User: The target is nitrogenase-associated protein: MAQIIFYTKNGCMGGARQKALLESYGHTVEERSLLDTEWTPETLQPYLAGLELKDWFNPNAPSVKAGRVVPGALSREETLELLCSDPILIKRPLINTGSQVFAGFDSEYLKEIGLCEVPSGYNTGCQMKDQGSACSSSEA

The starting antibody Fv, numbered sequentially along each chain, is: VH: QVQLVQSGAEVKKPGASVKVSCKAFGYTFTKYNIHWVRQAPGQGLEWVGWIFRGSDDTNYAQKFQGRVTMTRDTSISTAYMELSRLRSDDTAVYYCARLPLIDSSTSSTAYWGQGTMVTVSS VL: DIQMTQSPSSVSASVGDRVTIACRASQSISKNLNWYQQRPGKAPQLLIYAASNLASGVPSRFSGSGSGTDFTLTINSLQPEDFATYYCQQTSSTPKTFGGGTKLEIK

The two are predicted to dock like this:
Amino acid sequence: MAQIIFYTKNGCMGGARQKALLESYGHTVEERSLLDTEWTPETLQPYLAGLELKDWFNPNAPSVKAGRVVPGALSREETLELLCSDPILIKRPLINTGSQVFAGFDSEYLKEIGLCEVPSGYNTGCQMKDQGSACSSSEA
Amino acid sequence: QVQLVQSGAEVKKPGASVKVSCKAFGYTFTKYNIHWVRQAPGQGLEWVGWIFRGSDDTNYAQKFQGRVTMTRDTSISTAYMELSRLRSDDTAVYYCARLPLIDSSTSSTAYWGQGTMVTVSS
Amino acid sequence: DIQMTQSPSSVSASVGDRVTIACRASQSISKNLNWYQQRPGKAPQLLIYAASNLASGVPSRFSGSGSGTDFTLTINSLQPEDFATYYCQQTSSTPKTFGGGTKLEIK
Repeated sequence: MAQIIFYTKNGCMGGARQKALLESYGHTVEERSLLDTEWTPETLQPYLAGLELKDWFNPNAPSVKAGRVVPGALSREETLELLCSDPILIKRPLINTGSQVFAGFDSEYLKEIGLCEVPSGYNTGCQMKDQGSACSSSEA
Repeated sequence: QVQLVQSGAEVKKPGASVKVSCKAFGYTFTKYNIHWVRQAPGQGLEWVGWIFRGSDDTNYAQKFQGRVTMTRDTSISTAYMELSRLRSDDTAVYYCARLPLIDSSTSSTAYWGQGTMVTVSS
Repeated sequence: DIQMTQSPSSVSASVGDRVTIACRASQSISKNLNWYQQRPGKAPQLLIYAASNLASGVPSRFSGSGSGTDFTLTINSLQPEDFATYYCQQTSSTPKTFGGGTKLEIK
């Protein structure tokens, strides 16, 4: 049972499902707006440190989809500056458990650290366009 | 000291457009979002939309989609809100605001412009 | 859209009183809530951000509490300058909606 700080994009249905899963395991989840948070290289880098540079990015961000931003093309320092200046680009969610910080909702990692077990098919549900869901890639 | 200074009052006819400016002083303009909020006479506050720091990305309340455009000119630290196809119920004071960021060591309050009265009448 | 319901819509009180204003969100917003004071003819001023953090320059008689859907603004030992309208605003998702306001009047 942890006190979790969960950074996500406002109105994302995938983020809402992830929060609910964490709560079902008895964790207390404080949701924070990624776009309304002050990020610096020093505060952001620890969340991303376990990933390759190309995986630091939200692939659904408009500038990534348009090819104006190419994940992994910049240096580490330039990437951190870019992500801090334009947080829509940051891989989601960013999670602080009190003892660890990381990015993404990877089922193997979450089980390894004992935070939760992600049900089969759970992370495929962030596409709700047929039902008018707000959690679509066009709302980056 | 941080200050937001807005353009002066406007009187418009129905169907016209209005563009309100908001010039920022005393801080790095691109470090903070700019929100736009309006208040009709005798009414409460209504969020219109915002323009994101570090980019020109925007989000608008649904009722303004297709009629509002928020832009900025970072070279003069100025944000703009343009509202088109004006109606009498668009009569309001329009505010720009800089709200605090979460987890910020340097941002612990909000700053509001003085407001711009837009009157729409025939 | 997340709807914000403020209560009461108005309250009469005397200098020195303790006043409590409530704000309820239609769904959980965690601690993503701001409180504002607006005096007649003036722009709003931030009192509380992130549910419970006192904004810079705001007197300590103001406090905020709550998380999830239910939030409270408390004014201890009401002063003459506190007669104003108070608004909550959720900052969890767009549109970042305001409550309907609470007018605090002198008794």

Advisor: All structures and binding outcomes here are computed predictions, with no experiment behind them.

User: The first trial pairs heavy-chain S55R and I102L. Ser55 grazes target Asp86, while Ile102 rests against target Arg32, Asp36 and Thr37 and shares backbone hydrogen bonds with Asp36 and Glu38. Does the pair favour or disfavour binding?

Advisor: It strongly disfavours predicted binding, leaving no reliable pose. Arginine may crowd the interface, or leucine's different branching may fit poorly, but neither swap is isolated.

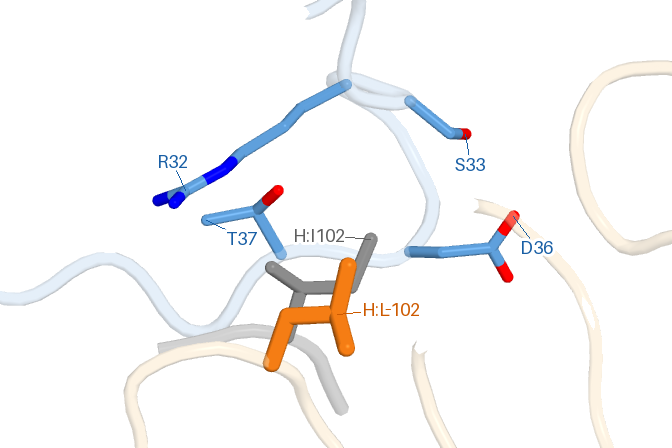
Heavy-chain I102L is overlaid on the earlier pose, with the old side chain gray, the new orange, and target Arg32, Asp36 and Thr37 blue. The close-ups each come from a single predicted structure, whose polar contacts are dashed; a bond that most other predictions lack is treated as absent in the text.

User: Heavy-chain Trp50 lies against target Asp36. Does W50V give a stronger binder, a weaker binder or no change?

Advisor: A stronger predicted binder, which becomes the baseline. Val50 has no steady target contact, but the pose shifts. Heavy-chain Asn33 now hydrogen-bonds to target Leu35 and Asp36, and heavy-chain Ser55 to target Asp86, while three light-chain hydrogen bonds disappear. Removing the bulky ring may let the heavy chain settle better.

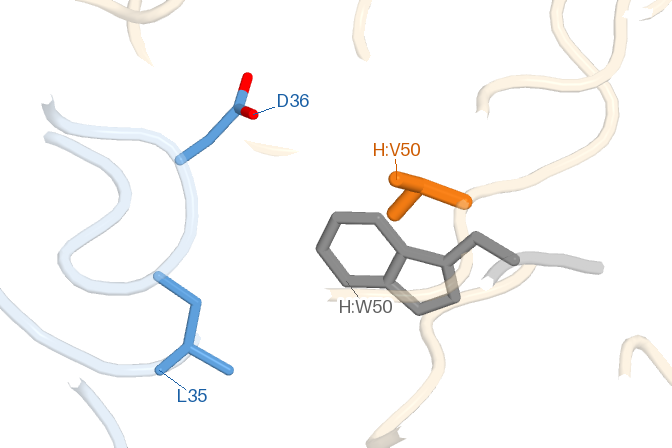
Heavy-chain W50V is shown with target Leu35 and Asp36.

User: Light-chain Asn32 now hydrogen-bonds to target Glu30. Would N32F leave binding unaffected?

Advisor: No, predicted binding rises, and this becomes the baseline. Phe32 lies against target Arg32, and aromatic rings often suit arginine's flat, charged end. That apparently outweighs lost hydrogen bonds from light-chain Ser92 and the approach of light-chain Lys31 to the same positive arginine.

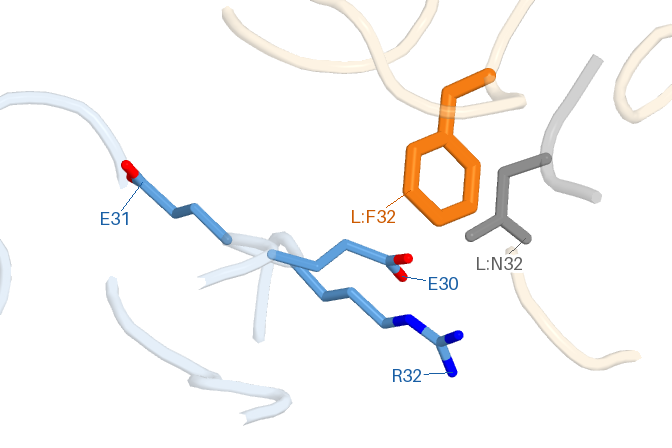
Light-chain N32F is shown with target Glu30, Glu31 and Arg32.

User: Light-chain Lys96 forms a salt bridge with target Asp36. Does K96R leave affinity intact?

Advisor: No, predicted affinity drops, so lysine stays. Arginine keeps the bridge, but neighbouring contacts rearrange, costing hydrogen bonds to target Glu30 and Glu38. Its larger tip may nudge the antibody out of position.

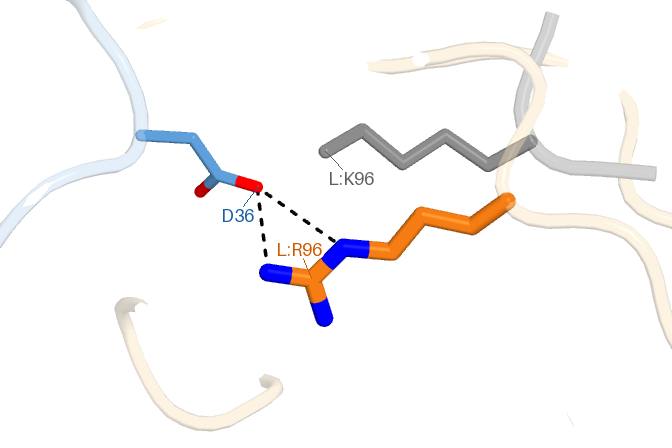
Light-chain K96R is shown with target Asp36.

User: Light-chain Phe32 rests on target Arg32. Does F32W favour or disfavour binding?

Advisor: Neither, by prediction, so phenylalanine stays. Tryptophan keeps that contact and adds a hydrogen bond to target Glu30, suggesting that the aromatic face already supplies the benefit.

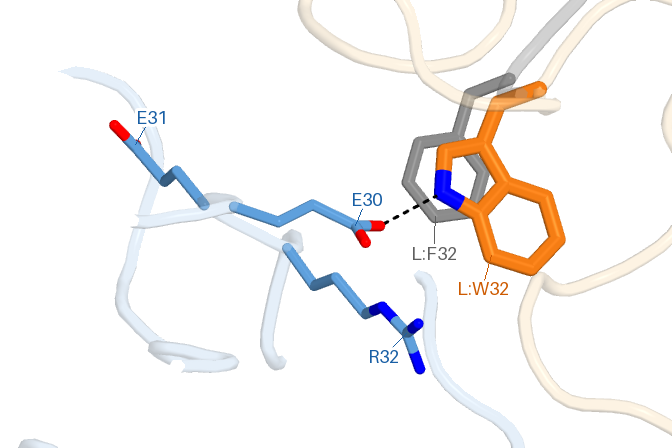
Light-chain F32W is shown with target Glu30, Glu31 and Arg32.

User: Heavy-chain Thr106 hydrogen-bonds to target Glu38. Is T106N stronger, weaker or unchanged?

Advisor: Predicted binding is essentially unchanged, and the baseline stands. Asn106 makes no lasting target contact, so this hydrogen bond seems dispensable.

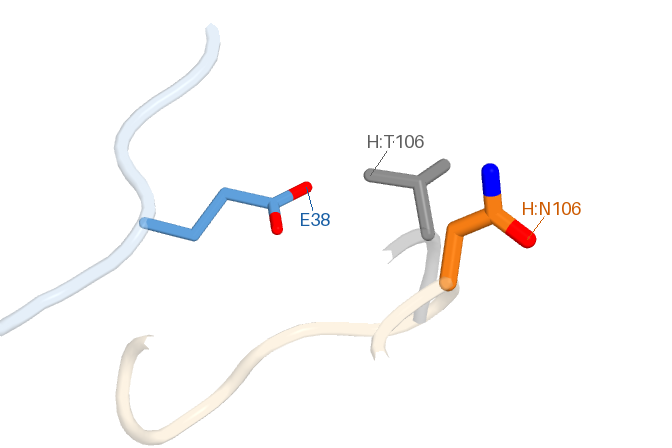
Heavy-chain T106N is shown with target Glu38.

User: Heavy-chain Ser104 both touches and hydrogen-bonds to target Glu38. Is it true that S104H leaves binding unaffected?

Advisor: No, modelled binding drops, so serine stays. Histidine contacts target Thr43 instead, and heavy-chain Asn33 loses its bond to target Leu35. The ring probably cannot fit where the small hydroxyl meets the glutamate.

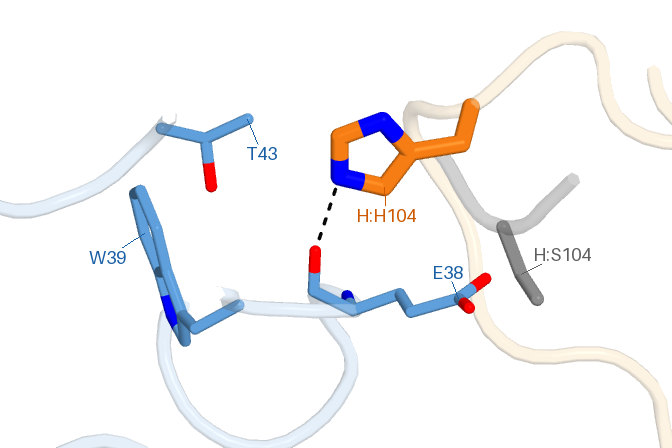
Heavy-chain S104H is shown with target Glu38, Trp39 and Thr43.

User: Heavy-chain Leu101 lies against target Asp36 and Glu38. Its neighbour Ile102 bonds to their backbones and touches target Asp36 and Thr37. Does affinity survive L101N with I102V?

Advisor: No, predicted affinity falls sharply, with no dependable pose, and the baseline stands. Both swaps remove nonpolar surface that may support the backbone pairing.

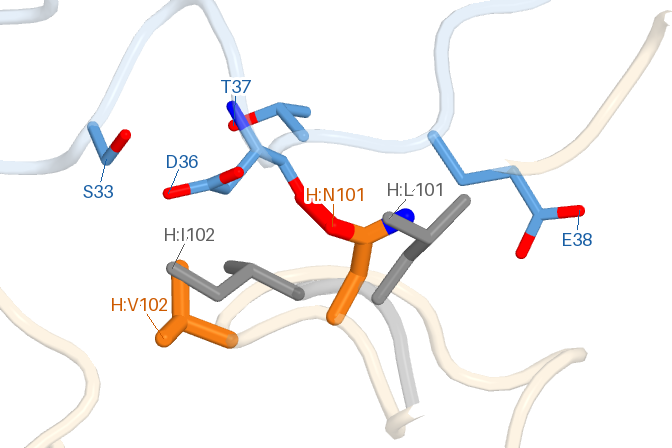
Heavy-chain L101N and I102V are shown with target Asp36, Thr37 and Glu38.

User: Another trial combines heavy-chain L101N, at that same contact, with light-chain S93N, where serine only brushes target Asn10. Does this favour or disfavour binding?

Advisor: It heavily disfavours predicted binding, and neither swap is kept. Again no convincing pose emerges. Suspicion falls on the shared L101N, though it is never tried alone.

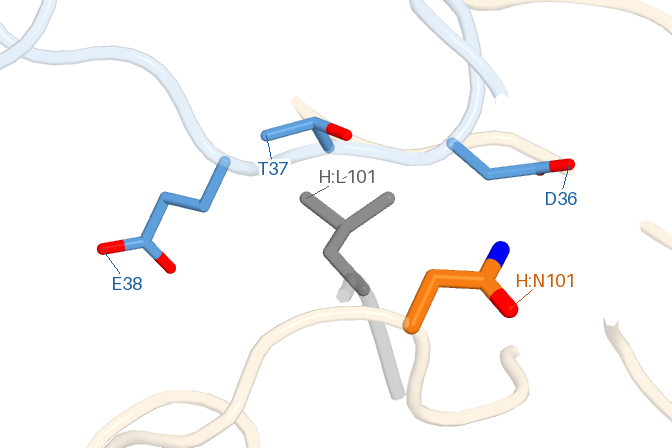
Heavy-chain L101N is overlaid on the earlier pose beside target Asp36, Thr37 and Glu38.

User: Light-chain Thr94 hydrogen-bonds through its backbone to target Asn10. Is T94K stronger, weaker or unchanged?

Advisor: Much weaker by prediction, so threonine stays. There is no trustworthy pose to explain why, although a long, charged side chain may not fit here.

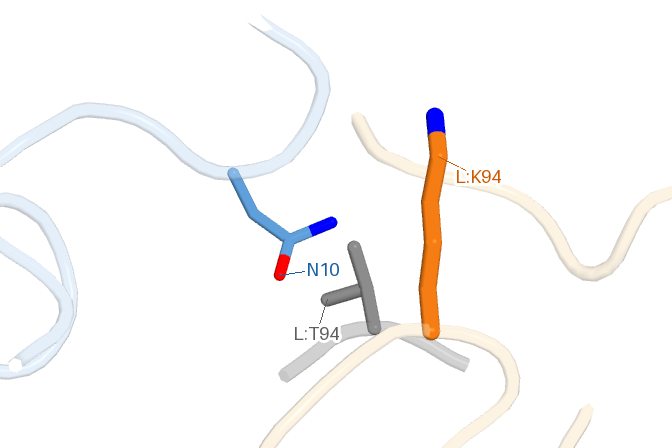
Light-chain T94K is overlaid on the earlier pose beside target Asn10.

User: Heavy-chain Arg53 hydrogen-bonds to the target backbone at Leu35 and Thr37 and touches Pro87. Heavy-chain Asp57 forms a salt bridge with target Lys9 and touches Ile88. Would R53H with D57S leave binding unaffected?

Advisor: No, predicted binding drops steeply, without a reliable pose, and the baseline holds. Histidine lacks arginine's reach and serine lacks aspartate's charge, so either could contribute.

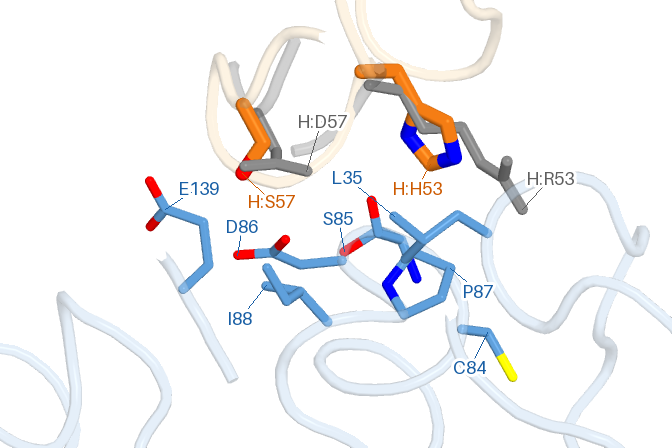
Heavy-chain R53H and D57S are overlaid on the earlier pose beside target Leu35, Pro87 and Ile88.

User: Heavy-chain Val50 has no steady target partner, while Asp57 still meets target Lys9 and Ile88. Does V50T with D57E leave affinity as it is?

Advisor: No, predicted affinity increases, making this the baseline. Thr50 also lacks a steady contact. Glu57 gives up the salt bridge and lies against target Leu35 and Ile88, while heavy-chain Phe52 gains contact with target Asp36. Glutamate's extra length may improve packing, but threonine could contribute indirectly.

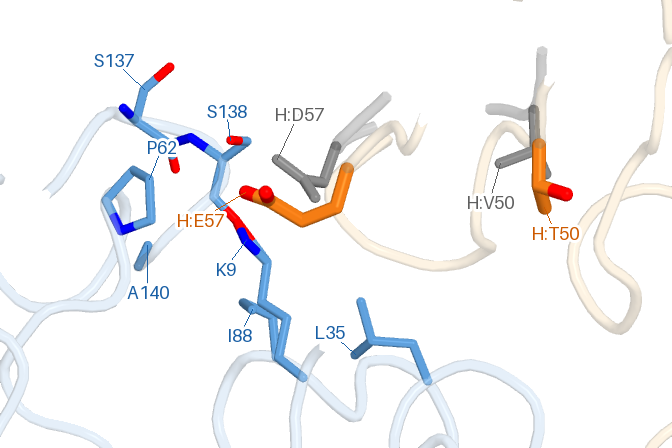
Heavy-chain V50T and D57E are shown with target Lys9, Leu35 and Ile88.

User: Heavy-chain Glu57 touches target Leu35 and Ile88, and heavy-chain Ser105 skims target Glu38. Does E57M with S105Y favour or disfavour binding?

Advisor: It strongly disfavours modelled binding, so the baseline stays. No credible pose shows whether the lost charge, tyrosine's bulk or something else is responsible.

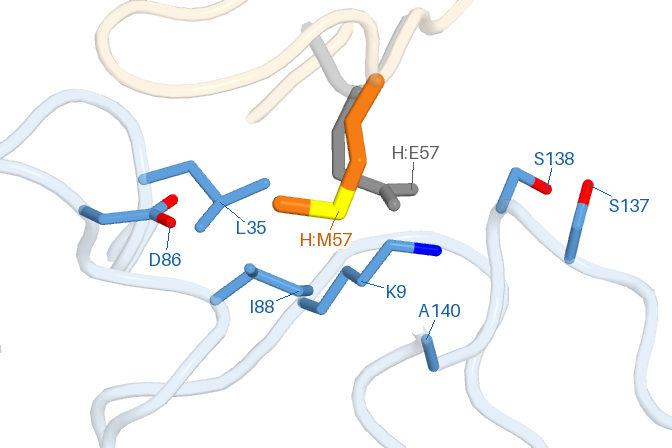
Heavy-chain E57M is overlaid on the earlier pose beside target Lys9, Leu35 and Ile88.

User: Heavy-chain Phe52 rests on target Leu35 and Asp36, and heavy-chain Glu57 on target Leu35 and Ile88. Is F52I with E57D stronger, weaker or unchanged?

Advisor: Far weaker by prediction, and neither swap is kept. Ile52 touches only target Leu35, while Asp57 regains the bridge to target Lys9 but loses its packing. Close fit may matter more here than that charge pair, though the swaps cannot be separated.

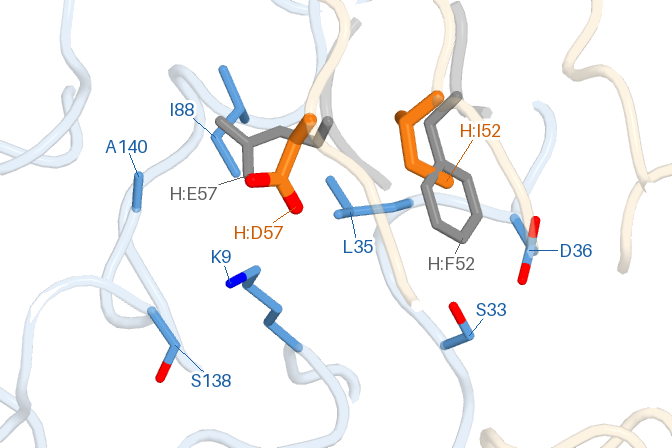
Heavy-chain F52I and E57D are shown with target Lys9, Leu35, Asp36 and Ile88.

User: Heavy-chain Ser104 still touches and hydrogen-bonds to target Glu38. Would S104Y leave binding unaffected?

Advisor: No, predicted binding drops, so serine stays. Tyrosine touches the glutamate without bonding to it, and heavy-chain Phe52 loses contact with target Asp36. As with histidine, a ring seems too large to preserve the bond.

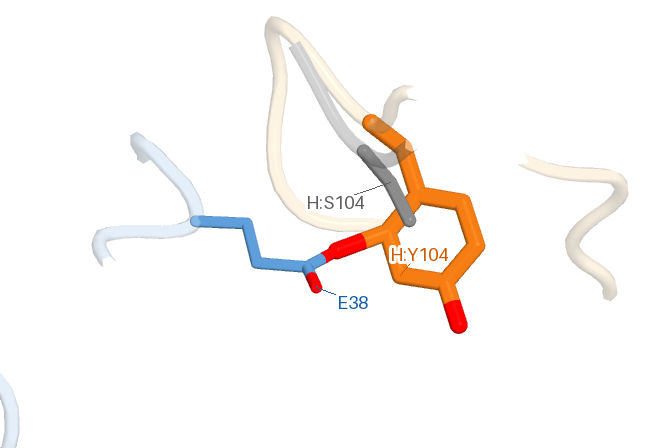
Heavy-chain S104Y is shown with target Glu38.

User: Which design is best overall?

Advisor: The one carrying heavy-chain W50T and D57E with light-chain N32F, predicted to bind far better than the start: VH: QVQLVQSGAEVKKPGASVKVSCKAFGYTFTKYNIHWVRQAPGQGLEWVGTIFRGSDETNYAQKFQGRVTMTRDTSISTAYMELSRLRSDDTAVYYCARLPLIDSSTSSTAYWGQGTMVTVSS VL: DIQMTQSPSSVSASVGDRVTIACRASQSISKFLNWYQQRPGKAPQLLIYAASNLASGVPSRFSGSGSGTDFTLTINSLQPEDFATYYCQQTSSTPKTFGGGTKLEIK

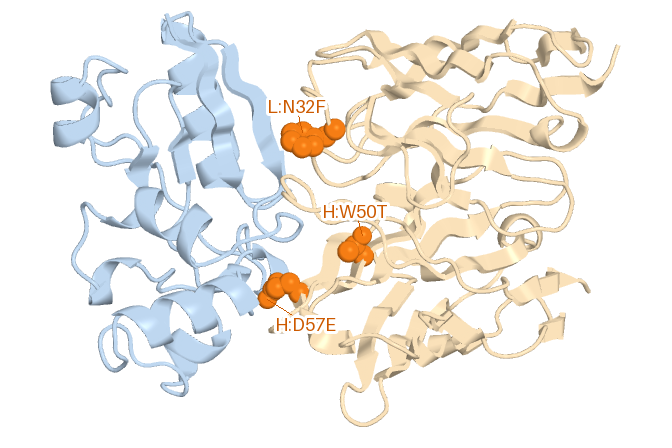
The whole complex shows the target in pale blue, the binder in pale orange and the changed side chains as orange spheres.

User: What does this target want from a binder?

Advisor: The predictions favour a close grip on target Leu35 through Glu38. On the heavy chain, that means nonpolar Leu101 and Ile102, aromatic Phe52, long Arg53, and hydrogen bonds from Asn33 and small Ser104. Target Asp36 also takes a salt bridge from light-chain Lys96, while target Arg32 suits acidic heavy-chain Asp103 and an aromatic ring at light-chain position 32. A small residue is favoured at heavy-chain position 50, with threonine doing best when paired with Glu57 against target Leu35 and Ile88.

The predictions argue against rings at heavy-chain position 104, arginine at light-chain 96 and lysine at light-chain 94. Altering heavy-chain positions 52, 53, 101 or 102 also looks risky, although that evidence comes entirely from paired swaps.